User: The target is an MmcQ-like protein from Streptomyces.

Target sequence: MADAEVPLDVLTHLRAVCLSLPDAYEEPAWTGVRWRVRTRTFAHVYRTDLTRSDSPSARAIATEGLTTTLTFRSHGEEFEALTNAGAPFFRVSWGANVVGMRLGADTDTDMDTDTDWSEVAELLTESYCVQAPKRLAAQVMGQVTALPGK

Starting minibinder: PTEAFLKMQKEELKAFKKLKKKFKKYLKMPSGEIDDDKFQDDLDLYLFILDNYQPIFNEENLREKAEISKIVRKLLKRLPQFSFYTELLDKFN

Predicted starting complex, target first:
Amino acid sequence: MADAEVPLDVLTHLRAVCLSLPDAYEEPAWTGVRWRVRTRTFAHVYRTDLTRSDSPSARAIATEGLTTTLTFRSHGEEFEALTNAGAPFFRVSWGANVVGMRLGADTDTDMDTDTDWSEVAELLTESYCVQAPKRLAAQVMGQVTALPGK
Amino acid sequence: PTEAFLKMQKEELKAFKKLKKKFKKYLKMPSGEIDDDKFQDDLDLYLFILDNYQPIFNEENLREKAEISKIVRKLLKRLPQFSFYTELLDKFN
């Protein structure tokens, strides 16, 4: 039971990114938490046993036990690049244009597995832009290009 | 099996029953009236659940899966923009 819940620190980071995006909202999704804009999901975090996935790339990067896993959308060349990059990324076995990402906070004892939250923020912002209506996506892209030093 | 696993099976059945109701509703609608975004999101959730199903058999969940998949296949025949999903669904048979 406790092992199936996404760690609070992971949720805190993901909420900071996802809920900053226009009209984005959070809801539970069978297992884990998802973030949506209108009727489309752009991020979903859950815990799963990647050794049991039908996806060969998921099994190739799997670690023992339940793994905190983030899924998000991509497209075109970026999707192919991410799903072929190896750890922490994998191709899911169930969705179109869906990238899986193992989040490294599953073990409290290994600093080398720390998640790059700046990278996650960029990936989730891009996923939002894939899923959102064009006007909202353009608004986000305008905000990103207007921010100095980021 | 652990308490967490048994709870997840129960939540899986609950999710299947909700999805079955939605897919039956889509099946009764003309194809042009089905909201593509809503349908795709519901279908993604269904396939996500199938991918994360635990290996311990649960007969009721398997019956619900079979019924939902039958309905979804009928819908996919009517919705060529989603034909890619037929191949994905075949992976779980």
């Amino acid at each position: 039971m406790a092992d199936a819940e996404v760690p609070l620190d992971v949720l805190t980071h993901l909420r900071a990114v996802c809920l900053s995006l226009p009209d984005a909202y959070e809801e539970p999704a069978w297992t884990g938490v998802r973030w949506r804009v209108r009727t489309r999901t752009f991020a979903h975090v859950y815990r799963t046993d990647l050794t049991r996935s039908d996806s060969p790339s998921a099994r190739a990067i799997a670690t023992e036990g339940l793994t905190t896993t983030l899924t998000f959308r991509s497209h075109g060349e970026e999707f192919e690049a991410l799903t072929n990059a190896g750890a922490p990324f994998f191709r899911v076995s169930w969705g179109a244009n869906v990238v899986g990402m193992r989040l490294g906070a599953d073990t409290d004892t290994d600093m080398d597995t720390d998640t790059d939250w700046s990278e996650v923020a960029e990936l989730l912002t891009e996923s939002y832009c894939v899923q959102a209506p064009k006007r909202l996506a353009a608004q986000v892209m305008g905000q990103v290009t207007a921010l100095p030093g980021k | 099996p652990t308490e967490a696993f048994l709870k997840m099976q129960k939540e899986e059945l609950k999710a299947f029953k909700k999805l079955k109701k939605k897919f039956k509703k889509y099946l009764k609608m003309p194809s042009g009236e089905i909201d593509d975004d809503k349908f795709q999101d519901d279908l993604d959730l269904y396939l996500f659940i199938l991918d994360n199903y635990q290996p311990i058999f649960n007969e009721e969940n398997l019956r619900e899966k079979a019924e939902i998949s039958k309905i979804v296949r009928k819908l996919l025949k009517r919705l060529p923009q989603f034909s890619f999903y037929t191949e994905l669904l075949d992976k779980f048979n």

All structures and binding outcomes here are computed predictions, not measurements.

The binder's F48 touches target W30, T31, H44, Y46 and W94. What does F to Q at position 48 do?

Reply: Predicted binding is greatly improved, and this mutant becomes the working design. Glutamine stays against target W30, Y46 and W94 and hydrogen bonds to H44 and Y46, probably satisfying polar groups in this aromatic pocket.

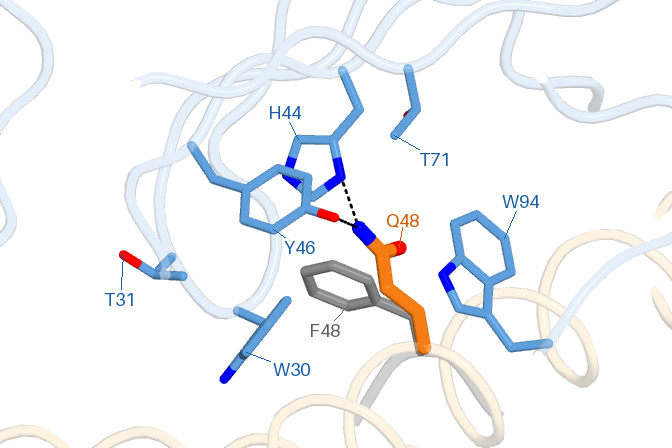
F to Q at position 48, with the old side chain gray, the new one orange, and target residues including W30, H44, Y46 and W94 blue. Each close-up shows one of several predicted models, with close polar atoms joined by dashes; the text counts only contacts that most of the models share.

User: Binder A15, L45 and I49 rest against target W30, while Y85 has no steady partner. What about A to L at 15, L to A at 45, I to V at 49 and Y to F at 85?

Reply: This mutant is predicted to bind far worse. It has no reliable modelled placement, so disturbed packing around W30 is only a guess.

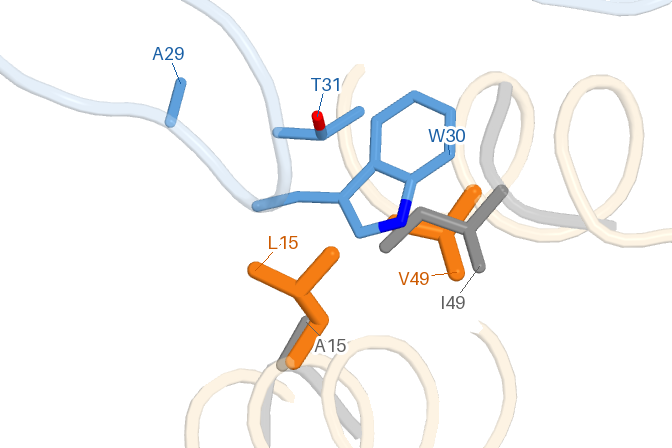
A to L at 15 and I to V at 49, overlaid on the earlier pose near target A29, W30 and T31.

User: Binder D41 pairs with target R34 and R36, D44 pairs with R73, Q48 occupies the pocket, and Q54 touches R52. What about D to H at 41, D to Y at 44, and Q to Y at both 48 and 54?

Reply: Predicted binding is sharply reduced, with no trustworthy pose. Losing the acids that face the target's arginines is one plausible cause.

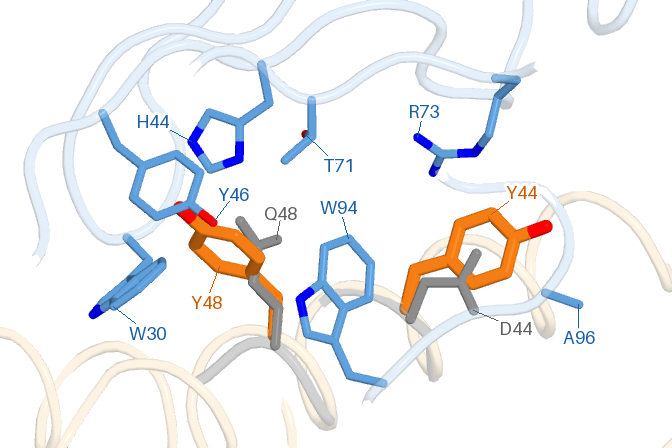
Q to Y at 48 and D to Y at 44, overlaid on the earlier pose near target H44, Y46, R73 and W94.

User: Binder E11 and E12 only graze target W30. Suppose E to K at 11 and E to I at 12 accompany D to E at 44, opposite R73, and Q to F at 48, in the pocket?

Reply: Together they are expected to enhance affinity greatly, and all four enter the working design. Binder M8, K11 and I12 now lie against target W30, with K11 hydrogen bonding to its backbone. E44 keeps the R73 salt bridge and reaches target W94 and G95, while F48 regains its original contacts. Better burial of both tryptophans may explain the gain, but no mutation is isolated, so phenylalanine need not be better than glutamine.

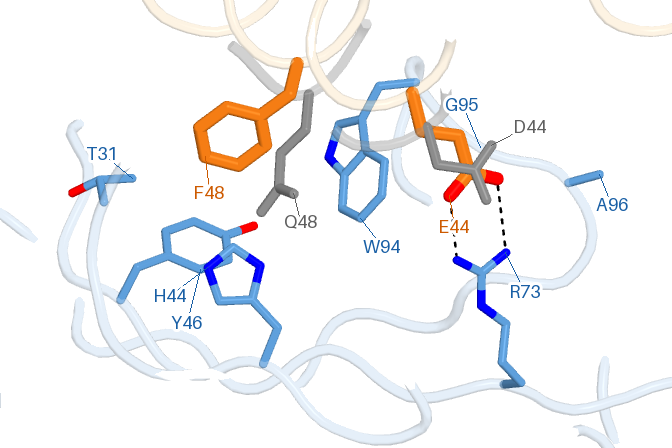
Q to F at 48 and D to E at 44, with target H44, Y46, R73 and W94.

User: Binder A15 touches target W30, D41 pairs with R34, L88 lies along S93 to G95, and K91 pairs with D54. How about A to M at 15, D to E at 41, L to M at 88 and K to N at 91?

Reply: The mutant is predicted to bind much worse. M15 still touches W30 and E41 pairs with target R34 and R36, but M88 keeps only W94 and N91 loses D54. Binder D37 also leaves target T39, and L45 leaves W30. These scattered losses may add up.

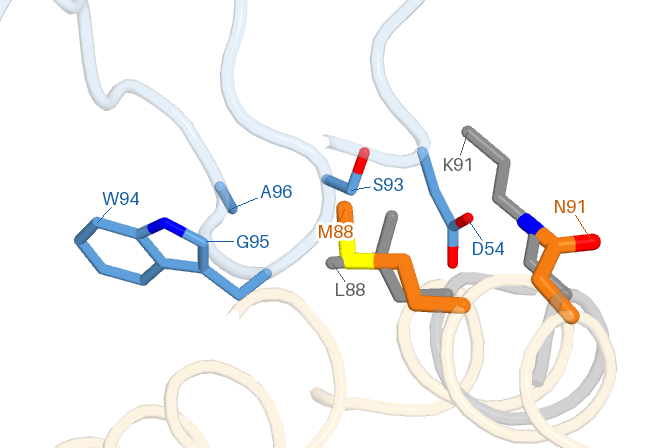
L to M at 88 and K to N at 91, with target D54, S93, W94 and G95.

User: Binder L47 sits against target W94. What does L to I at 47 do?

Reply: Predicted binding is essentially unchanged, so the working design keeps leucine. Isoleucine also meets W94, and a similar hydrophobic side chain seems sufficient, although binder F48 and D51 lose touch with target H44 and W94, respectively.

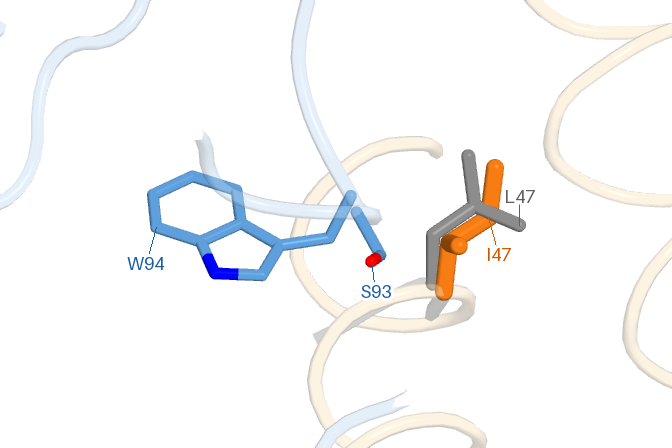
L to I at 47, with target S93 and W94.

User: Binder E44 pairs with target R73 and touches W94 and G95. What about E to M at 44?

Reply: Expected affinity stays about level, and glutamate remains. Methionine gives up the salt bridge but still covers W94 and G95, suggesting the charge is dispensable when that packing holds.

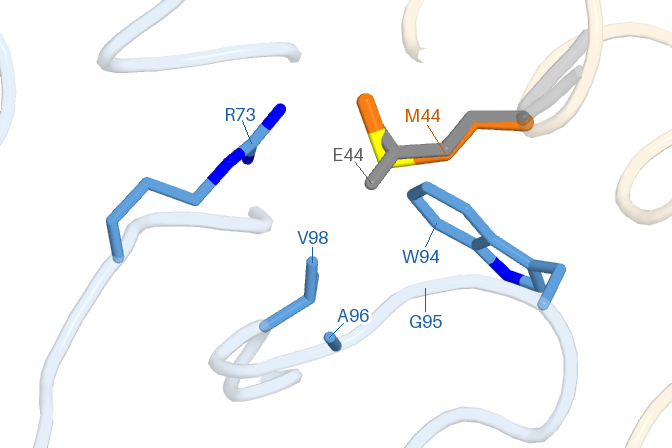
E to M at 44, with target R73, W94 and G95.

User: And A to Y at 15, where the binder's alanine touches target W30?

Reply: That is expected to reduce affinity severely. Tyrosine still touches W30, and binder D51 comes near the like-charged target D54. The contacts hardly explain so large a drop, though a bulky ring might shift the binder's seating.

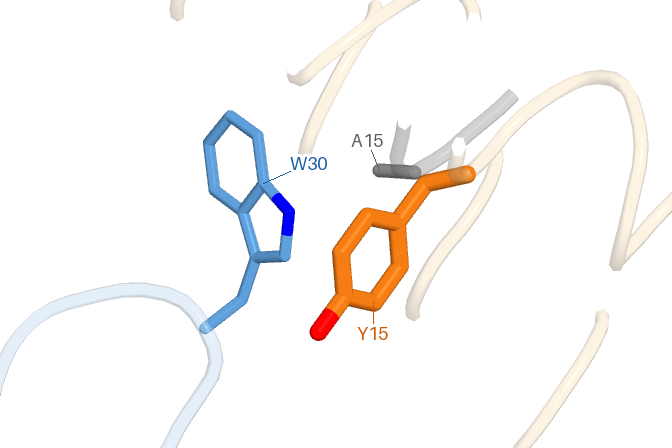
A to Y at 15, with target W30.

User: Binder F48 sits among target W30, T31, H44, Y46 and W94. What follows from F to Y at 48?

Reply: Predicted binding is greatly reduced. Tyrosine keeps those neighbours except H44, and binder Y85 loses its hydrogen bond to the target's A96 backbone. Since polar glutamine suited this pocket earlier, the likely problem is fitting a hydroxyl on the end of a rigid ring.

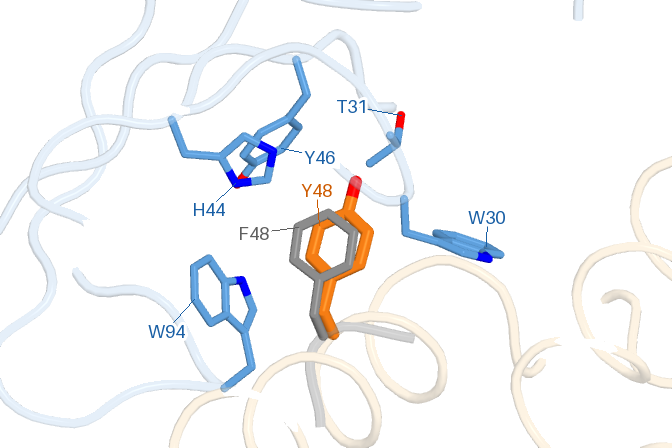
F to Y at 48, with target W30, T31, H44, Y46 and W94.

User: Besides making that hydrogen bond, binder Y85 rests on target G95 and A96. What about Y to F at 85?

Reply: The mutant is predicted to bind about equally well, and tyrosine stays. The ring still covers both residues, and binder E44 now bonds to the A96 backbone, perhaps compensating for the missing hydroxyl.

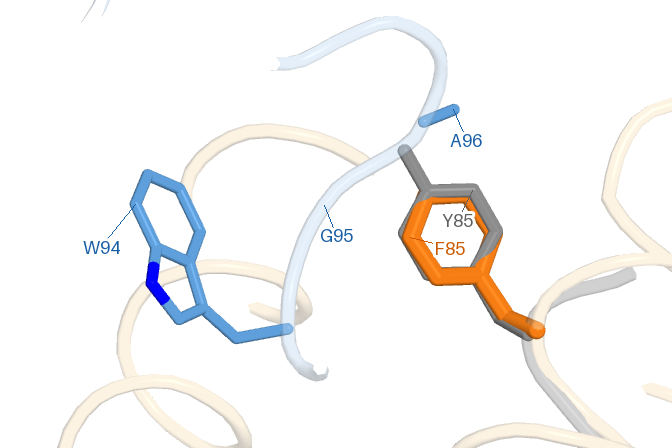
Y to F at 85, with target W94, G95 and A96.

User: Binder A4 has no stable contact, M8 and I49 touch target W30, and L47 touches W94. How do A to M at 4, M to Y at 8, L to I at 47 and I to W at 49 fare?

Reply: Expected affinity falls steeply, and no dependable pose emerges. The mutation at 47 is tolerated alone, so suspicion falls on the others, perhaps through large rings crowding W30.

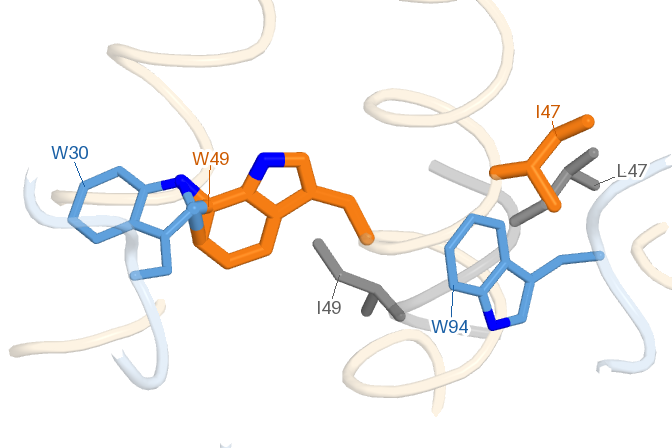
I to W at 49 and L to I at 47, overlaid on the earlier pose near target W30 and W94.

User: Binder Y53 also borders target W30. What does Y to Q at 53 do?

Reply: It leaves predicted binding much the same and is not adopted. Glutamine reaches W30 too, so a ring appears unnecessary here.

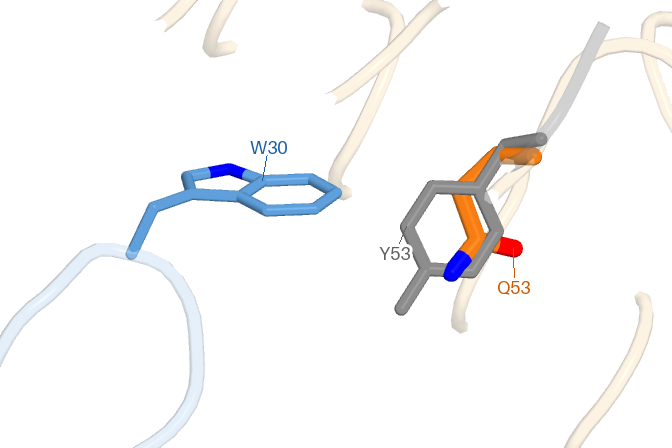
Y to Q at 53, with target W30.

User: Binder D37 bonds to target T39 and pairs with R40, L47 touches W94, F48 fills the pocket, and F92 touches D54. What about D to L at 37, L to F at 47, F to I at 48 and F to W at 92?

Reply: This combination is predicted to bind far worse. F47 and W92 keep their partners, but L37 merely leans on R40, and I48 reaches only W94. An underfilled pocket and lost polar bonds probably outweigh new contacts along target S93 to G95.

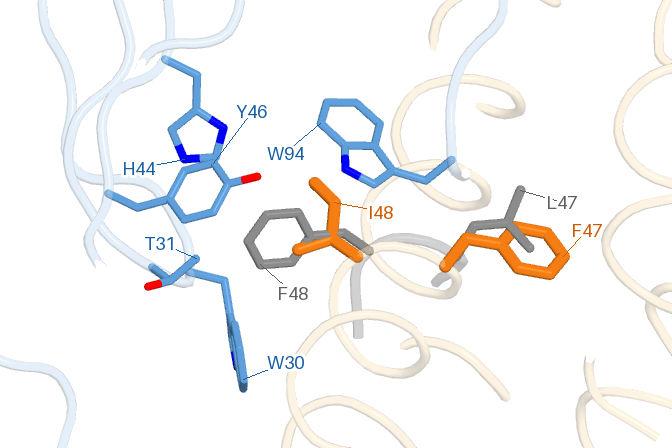
F to I at 48 and L to F at 47, with target W30, H44, Y46 and W94.

User: Binder M8 and K11 meet target W30, E44 meets R73, W94 and G95, and Y85 meets G95 and A96. What of M to F at 8, K to Y at 11, E to W at 44 and Y to Q at 85?

Reply: Predicted binding is heavily reduced. Y11 stays with W30, but F8 moves to target A4 and L66, W44 retains only W94, and Q85 has no lasting contact. Binder L47 also loses W94. A looser hold on that target loop may contribute, though no single mutation can be blamed.

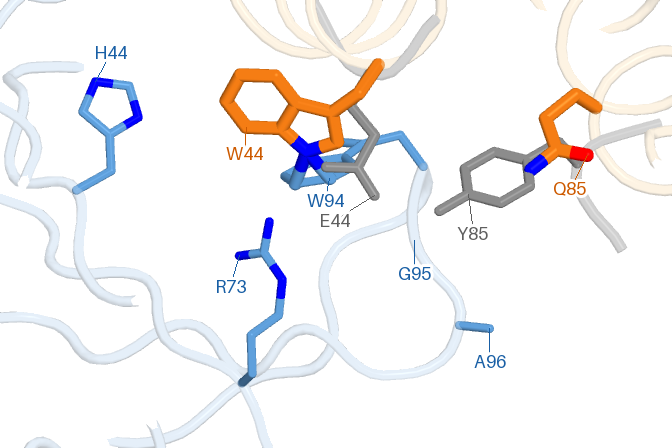
E to W at 44 and Y to Q at 85, with target R73, W94, G95 and A96.

User: Binder I49 lies against target W30. What about I to V at 49 alone?

Reply: Little change in affinity is expected, and isoleucine stays. Valine still touches W30, which apparently suffices even though binder M8 loses its contact there.

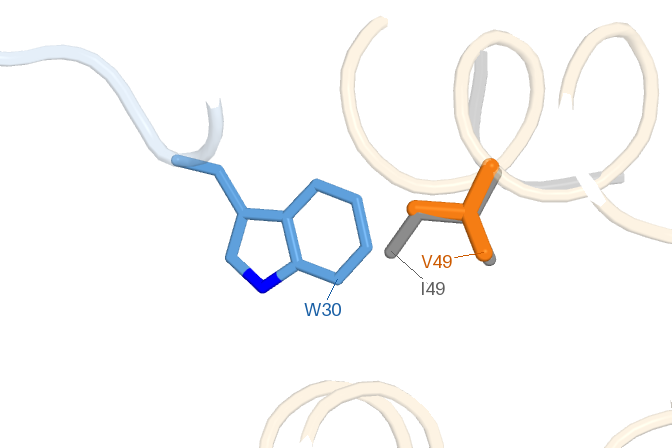
I to V at 49, with target W30.

User: Which design is best overall?

Reply: It is the working design from the fourth mutant: PTEAFLKMQKKILKAFKKLKKKFKKYLKMPSGEIDDDKFQDDLELYLFILDNYQPIFNEENLREKAEISKIVRKLLKRLPQFSFYTELLDKFN

It is predicted to bind far better than the start, with a confidently modelled interface. Position 48 has returned to phenylalanine, so the net gain belongs jointly to E to K at 11, E to I at 12 and D to E at 44.

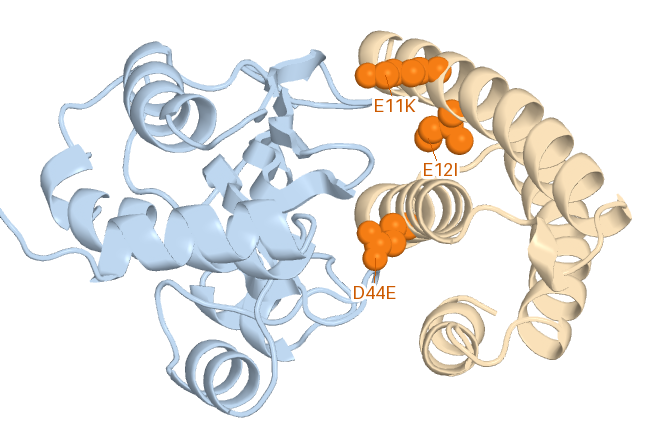
The final complex, with the target pale blue, the binder pale orange and side chains that differ from the start as orange spheres.

User: What does this target want from a binder?

Reply: The predictions favor close packing around target W30 and W94. Binder M8, K11, I12, A15, L45 and I49 surround W30, with a small residue preferred at 15 and isoleucine or valine at 49. The W94 loop suits leucine or isoleucine at binder position 47, leucine at 88, tyrosine or phenylalanine at 85, and a long, flexible glutamate or methionine at 44. Between the tryptophans, position 48 suits phenylalanine or, in the starting background, glutamine.

The favored design also pairs binder D37, D41 and K91 with target R40, R34 and D54, although their individual worth is untested. The predictions argue against tyrosine at 15 or 48 and, less certainly because those mutations come in groups, against crowding W30, underfilling the pocket or stripping away several charge pairs.